Interviewer: The target is nucleoside 2-deoxyribosyltransferase from Actinomycetota: MSNLPKPYVYVAGPLFDEGERWFIEKIDQLIQDAGFDTFLPHRDNPPKTAENVGEIFLNDKGGIDRCQVVVANLNGIMTDDGTAWEMGYAYAHDKYIIGLFTDWRARFPNGNEVVNLMMQCSINKLVRSLDELDQSLRDWLATQQK

The starting design, our first template, is an 81-residue minibinder: SEEWDARVDEILEIVKKNDPGFYYPVERKLREAGESGDPDEMEDAVEFVIRNYVPEFPPEGEADRARLVELLAELLELVRQ

Here is the predicted structure of the unmutated complex.
Amino acid sequence: MSNLPKPYVYVAGPLFDEGERWFIEKIDQLIQDAGFDTFLPHRDNPPKTAENVGEIFLNDKGGIDRCQVVVANLNGIMTDDGTAWEMGYAYAHDKYIIGLFTDWRARFPNGNEVVNLMMQCSINKLVRSLDELDQSLRDWLATQQK
Amino acid sequence: SEEWDARVDEILEIVKKNDPGFYYPVERKLREAGESGDPDEMEDAVEFVIRNYVPEFPPEGEADRARLVELLAELLELVRQ
Repeated sequence: MSNLPKPYVYVAGPLFDEGERWFIEKIDQLIQDAGFDTFLPHRDNPPKTAENVGEIFLNDKGGIDRCQVVVANLNGIMTDDGTAWEMGYAYAHDKYIIGLFTDWRARFPNGNEVVNLMMQCSINKLVRSLDELDQSLRDWLATQQK
Repeated sequence: SEEWDARVDEILEIVKKNDPGFYYPVERKLREAGESGDPDEMEDAVEFVIRNYVPEFPPEGEADRARLVELLAELLELVRQ
């Protein structure tokens, strides 16, 4: 077996404003350029309506179920609650979780915590830049090539 | 092509019936590849479904799984012509 199967990444993060969508799409492209397939929730779901929230939930859950890696954008005053739920689910199902925190605002002034302890302690790798994200994805791929 | 699209339609009905949570990524991959007409992209799209969907197919849908695998094989044959 000479070829690694192309791994699948669930891209988690807030999608509420144009900047968040722009940034998550930049993250998504970086992941694809590193040699992964991606599940990107706003690309890979129908537009949200009053009638289809259950369908979107099942789609997102199904994306996490099938992925090997979750990349989560943790930026903001508070990490997005949907993202936090997805990370908890992914942790419970033994997914490798890379947390991206490029936000310069301090959240926890008296500790080494960047985000709430439940997320920070469940993350396999915390990265502080897109360059570090790229490196962590390549490092993970290297651990899969045995 | 019409042959590609007909098989994709049937694949999508199987996915919708058995595991609708993966419908949109399967649809996107197969439709975009077919529209491109690029044999490498088309083969990559079929392999995406094989890698990411077939192993997790619900066990109660055994007959549908067999048909899904058959349709995916037929798509690969179309690409390799």

Where do they meet?

Designer: The target offers strand residues Y8, D37 and F39, helical residues including R43, D44, L58, N59 and R66, and loops carrying N3 to K6 and P46. The binder faces them with helices 2 and 3 and the loop before helix 2. Every structure and binding outcome here is a computational prediction, not a measurement.

Interviewer: What does the first trial, E47L/R51S in helix 3, do?

Designer: Predicted binding is much stronger. E47 has no steady partner, whereas leucine rests against target N3 and L4. R51 contacts target P5 and K6 and forms a salt bridge with target D37; serine only grazes P5. Elsewhere, binder E43 reaches target N3 and binder D44 pairs with target K6, while binder Y53 loosens from target R66. Helix 3 may fit the target's N-terminal loop better, but neither mutation can take the credit alone. Both enter the template.

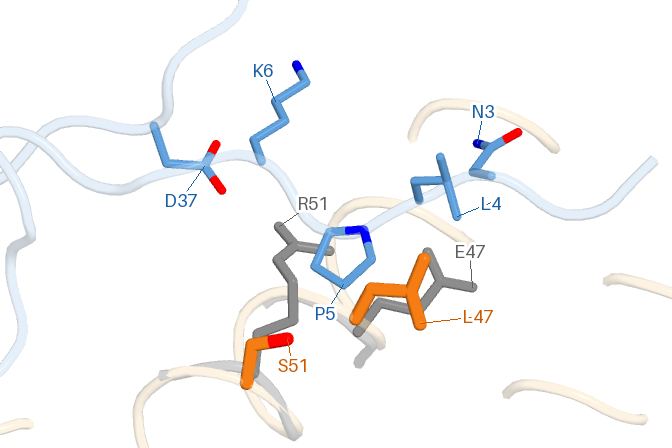
E47L/R51S beside target N3, L4, P5, K6 and D37, with old side chains gray, new ones orange and target residues blue. Here and below, any dashes link polar atoms that lie close in one sampled model; the text counts only contacts that most of the models share.

Interviewer: And Y24A, in helix 2?

Designer: The predicted effect is negative. Tyrosine lies across target D44, N45 and P46, while alanine only brushes that aspartate. Contacts with target Y8, K6 and R66 also drop away elsewhere, so the ring may help steady the whole binder.

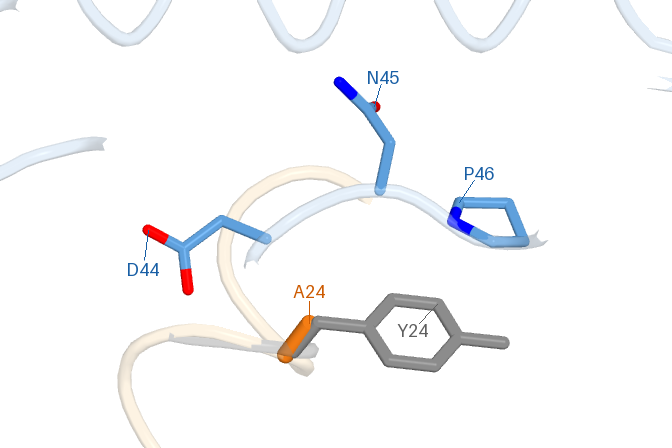
Y24A with target D44, N45 and P46.

Interviewer: What about V15I, in helix 1?

Designer: Predicted binding is essentially unchanged. Neither side chain keeps contact with the target, so the extra carbon has little to offer. Binder Y24 loses its contact with target N45 at no evident cost. The template keeps valine.

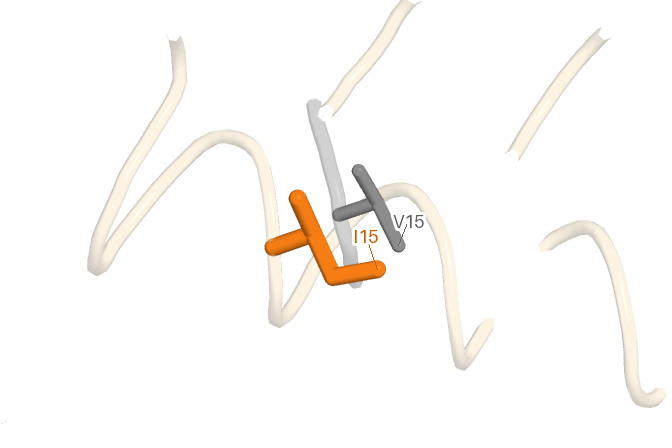
V15I, with no target residue near enough to draw.

Interviewer: How does Y24R fare?

Designer: It is expected to be a weaker binder. Arginine touches the same target residues as tyrosine, D44, N45 and P46, so the contacts don't explain this. A flat ring may simply suit the proline better than a flexible, charged chain.

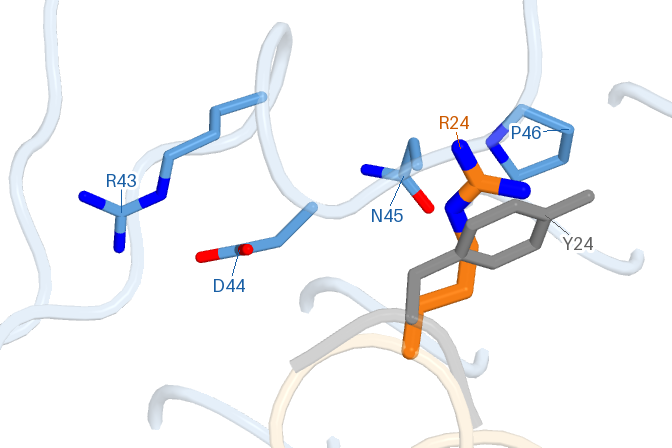
Y24R with target R43, D44, N45 and P46.

Interviewer: What happens with F48M, in helix 3?

Designer: The modelled interface deteriorates sharply. Phenylalanine sits against target Y8 and D37, and with methionine the binder has no reliable placement. Both are hydrophobic, which suggests that the ring's breadth and rigidity matter too.

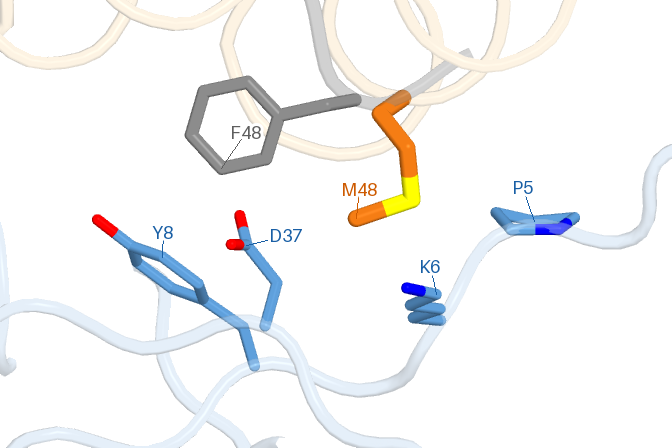
F48M with target P5, K6, Y8 and D37.

Interviewer: And N52F, a turn further along?

Designer: Predicted binding is much weaker. Phenylalanine keeps asparagine's contact with target Y8 and the backbone hydrogen bond to target R66, and adds contact with target K6. However, binder D44 loses its salt bridge to that lysine, and binder E43 leaves target N3. The bulky ring may disturb more than it adds.

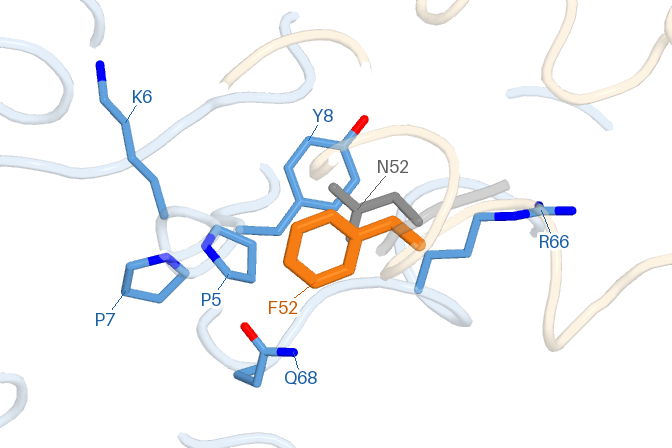
N52F with target residues including K6, Y8 and R66.

Interviewer: What does F22Y do, in the loop before helix 2?

Designer: Its predicted effect is strongly negative. F22 nestles against target Y8 and R66, and the tyrosine variant cannot be placed with confidence. The added hydroxyl perhaps lacks room or a hydrogen-bonding partner.

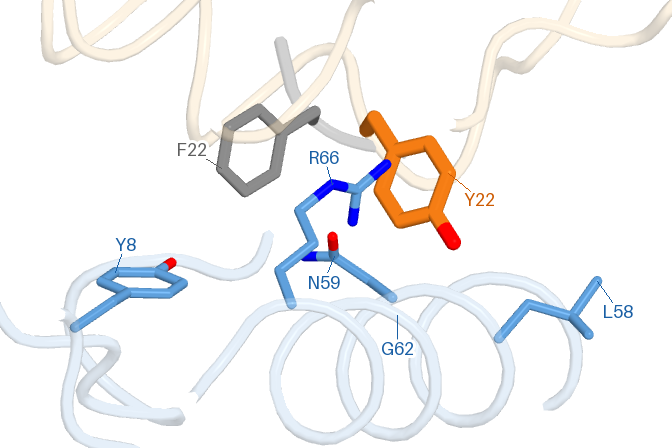
F22Y with target Y8, L58, N59, G62 and R66.

Interviewer: How about D40L, early in helix 3?

Designer: Predicted binding is reduced. The backbone hydrogen bond to target N3 survives, but binder E43 loses target N3 and binder L47 loses target L4. Aspartate often stabilizes the start of a helix, so it may help position these neighbours.

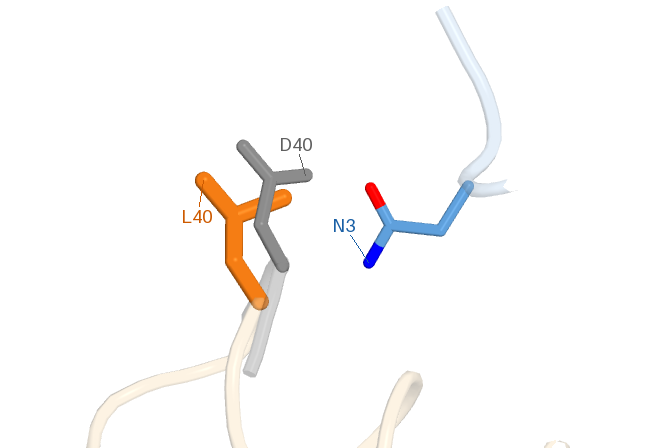
D40L beside target N3.

Interviewer: What comes of F22Q/R28I, in the loop and helix 2?

Designer: This is expected to be a far weaker binder, with no dependable pose. It gives up the ring against target Y8 and R66, along with R28's salt bridge to target D44. R28 also lies against the like-charged target R43, but any relief from removing it is insufficient. The trial cannot separate the two mutations.

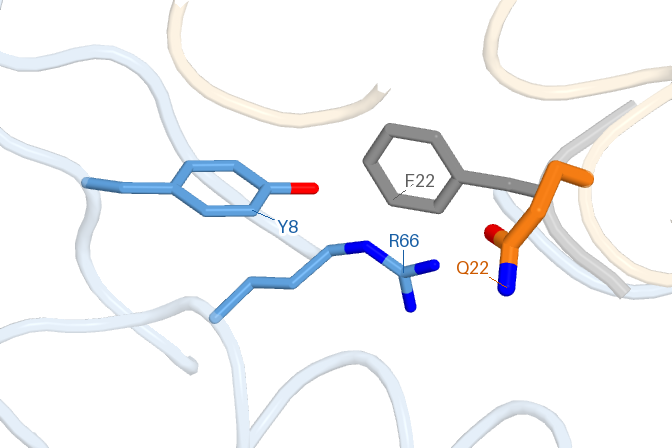
F22Q overlaid on the template's pose, with target Y8 and R66.

Interviewer: And K29A, in helix 2?

Designer: Predicted binding is greatly reduced. Lysine forms a salt bridge with target D37, which alanine cannot do, and the binder's position becomes uncertain. With binder R51 already gone, K29 is probably that aspartate's main charge partner.

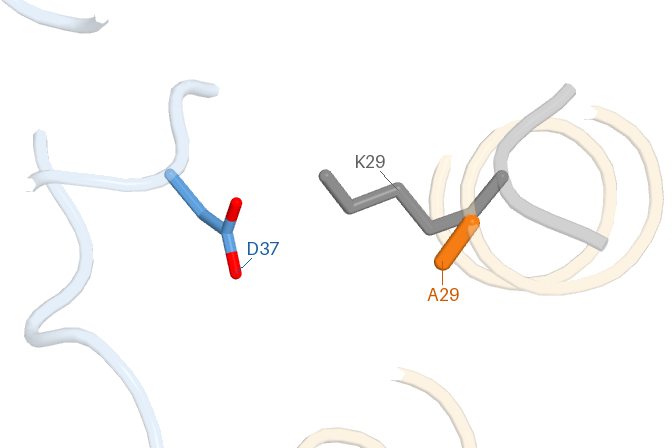
K29A beside target D37.

Interviewer: What about N52E?

Designer: The modelled interface deteriorates badly. Neutral asparagine fits by target Y8 and R66, whereas glutamate yields no convincing complex, despite the nearby positive charge. Taken with N52F, this suggests a position that wants a compact side chain.

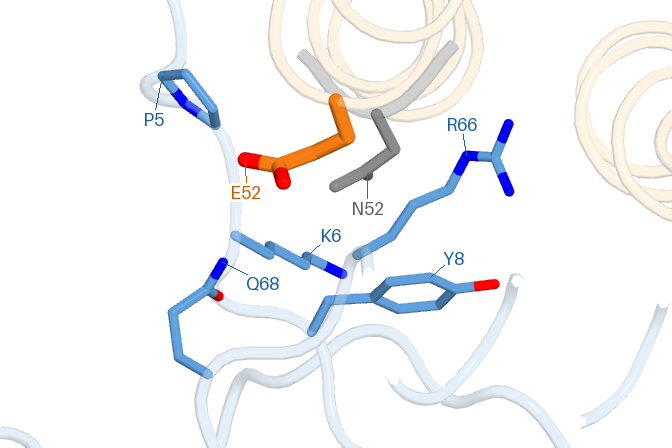
N52E overlaid on the template's pose, with target P5, K6, Y8, R66 and Q68.

Interviewer: How does F22I compare with the template?

Designer: Predicted binding is far weaker, and no clear binding mode emerges. Isoleucine is hydrophobic, but its branched shape probably cannot reproduce the flat face that phenylalanine presents to target Y8 and R66.

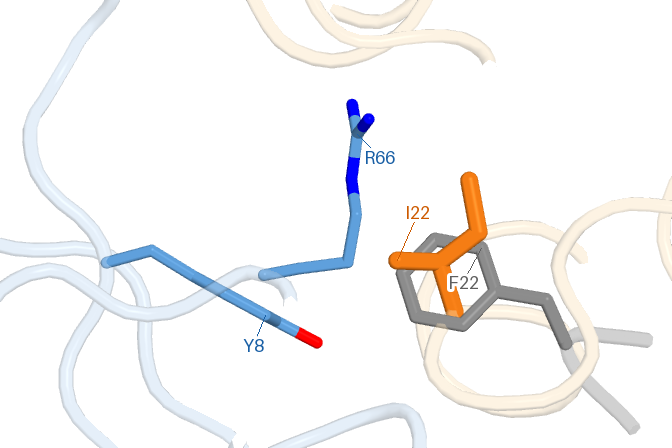
F22I with target Y8 and R66.

Interviewer: And D44E, in the binder's helix 3?

Designer: The predicted effect is strongly negative. Aspartate both hydrogen-bonds to target N3 and pairs with target K6. Glutamate keeps the salt bridge but loses the hydrogen bond, while binder Y53 regains contact with target R66. The charge is the same, so length seems to matter.

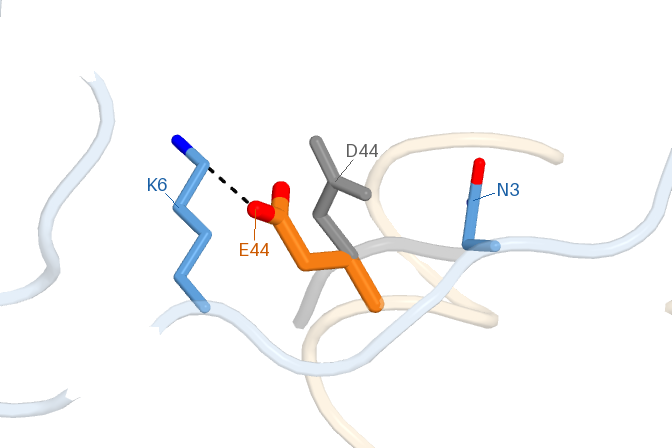
Binder D44E with target N3 and K6.

Interviewer: What about D44T at the same position?

Designer: Predicted binding is much weaker, with no trustworthy placement. Threonine is short and polar, but has no charge to offer target K6. Aspartate apparently combines the charge for that lysine with the reach for target N3.

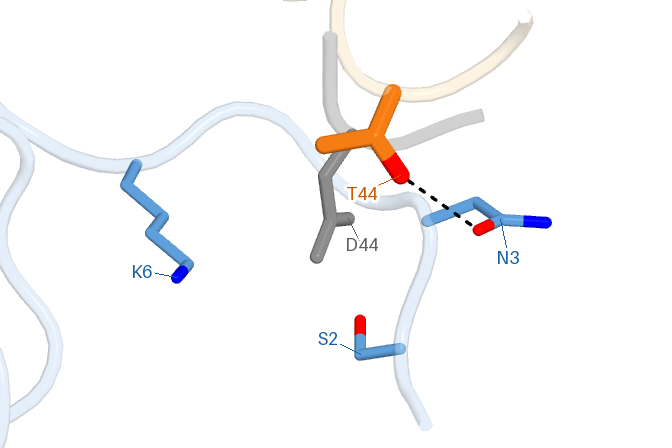
Binder D44T with target S2, N3 and K6.

Interviewer: What does P25Q do, in helix 2?

Designer: The modelled interface deteriorates severely. Proline tucks against target F39 and D44, and the glutamine variant finds no settled pose. A longer, polar chain may not fit so close an approach, and proline may also shape the helix's start.

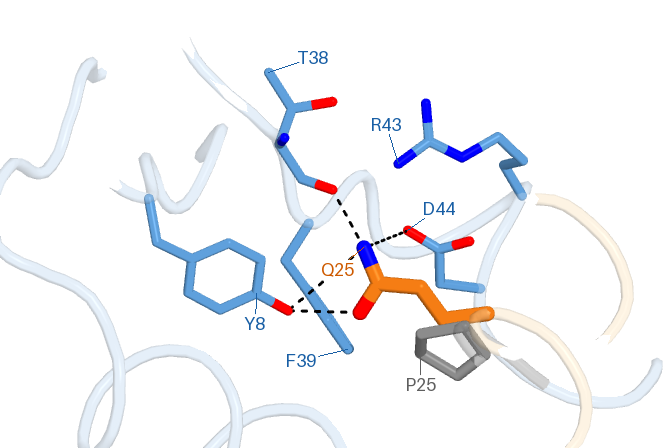
P25Q with target Y8, T38, F39, R43 and D44.

Interviewer: And L47S, in helix 3?

Designer: That variant is expected to be a much weaker binder. Leucine covers target N3 and L4, while small, polar serine leaves the complex uncertain. This isolates leucine's value in the template, probably as nonpolar surface, though it doesn't tell us what R51S contributes.

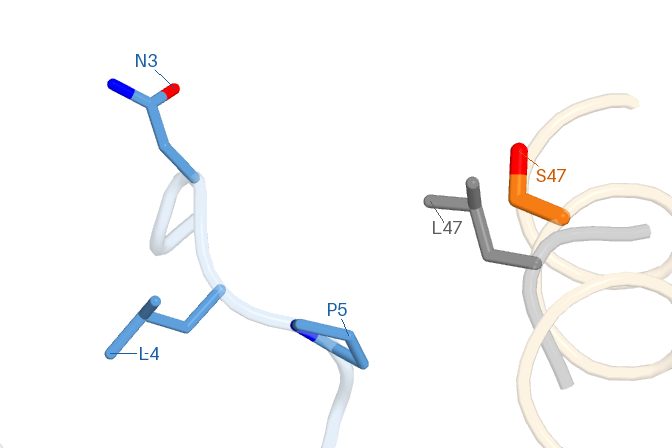
L47S with target N3, L4 and P5.

Interviewer: How does D40S/F48K fare, in the same helix?

Designer: Predicted binding is sharply reduced, and the binder cannot be positioned reliably. D40's hydrogen bond to target N3 involves backbone and might survive, but lysine replaces the ring against target Y8 and D37. F48M makes the lost ring the likelier cause, although D40S may contribute.

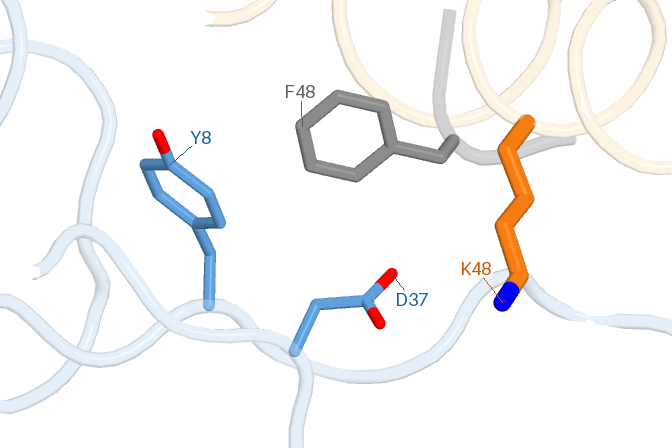
F48K with target Y8 and D37.

Interviewer: What about G21H, in the loop before helix 2?

Designer: The modelled interface improves. Glycine scarcely reaches target N59, whereas histidine hydrogen-bonds to it and leans on target L58. A ring with polar nitrogens plausibly suits this mixed patch, outweighing binder Y24's lost contact with target N45. H21 joins the template.

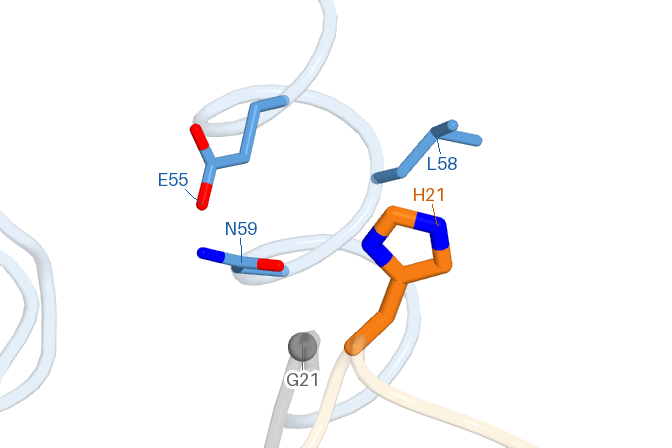
G21H with target E55, L58 and N59.

Interviewer: And Y53S, in helix 3?

Designer: Predicted binding is greatly improved. Tyrosine only skims target R66 and serine has no steady target contact, so the contacts don't account for the gain. Removing bulk might let neighbours settle around that arginine. The mutation is kept.

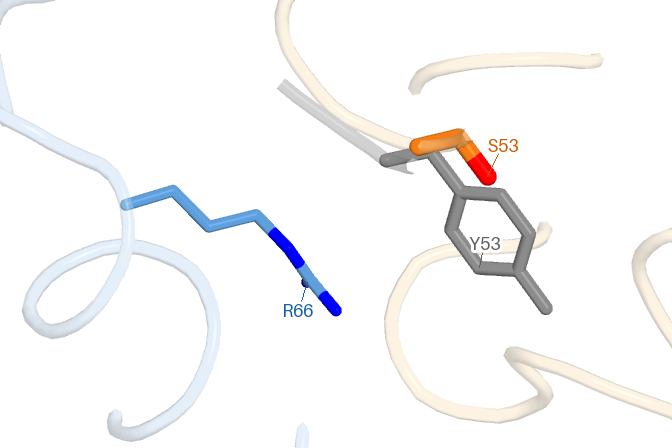
Y53S beside target R66.

Interviewer: Which design ranks highest overall?

Designer: The one carrying G21H/E47L/R51S/Y53S, with a confidently modelled interface and far stronger predicted binding than the start: SEEWDARVDEILEIVKKNDPHFYYPVERKLREAGESGDPDEMEDAVLFVISNSVPEFPPEGEADRARLVELLAELLELVRQ

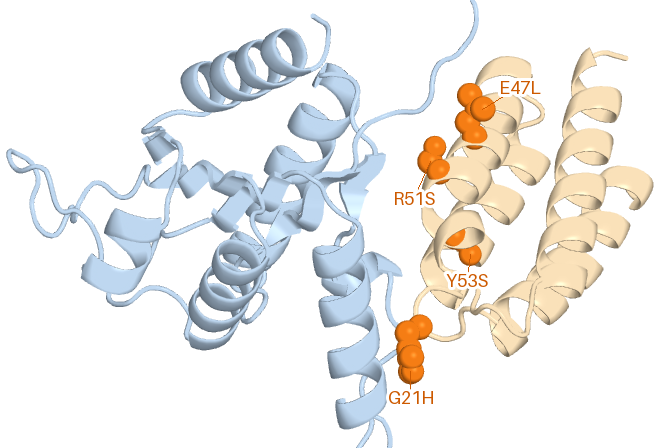
The final complex, with the target pale blue, the binder pale orange and side chains that differ from the start as orange spheres.

Interviewer: So what does this target want from a binder?

Designer: The predictions favor phenylalanines at binder positions 22 and 48 around target Y8, with a compact asparagine at 52. They favor proline at 25 against target F39, tyrosine at 24 over target P46, leucine at 47 on the target's N-terminal loop, and histidine at 21 by target L58 and N59.

Around these, they favor matched charges: lysine at 29 for target D37, and aspartate at 44 for target K6 and N3. Binder D19 and R28 also form salt bridges, with target R66 and D44 respectively, though neither is varied alone. Aspartate is preferred to leucine at 40, and serine to tyrosine at 53, while serine at 51 is supported only alongside L47.

They argue against replacing the rings at 22, 24 and 48, enlarging 25 or 52, and removing the charge at 29 or 44. Even conservative mutations such as F22Y and D44E greatly weaken predicted binding, so this site appears to need a close match in shape as well as chemistry.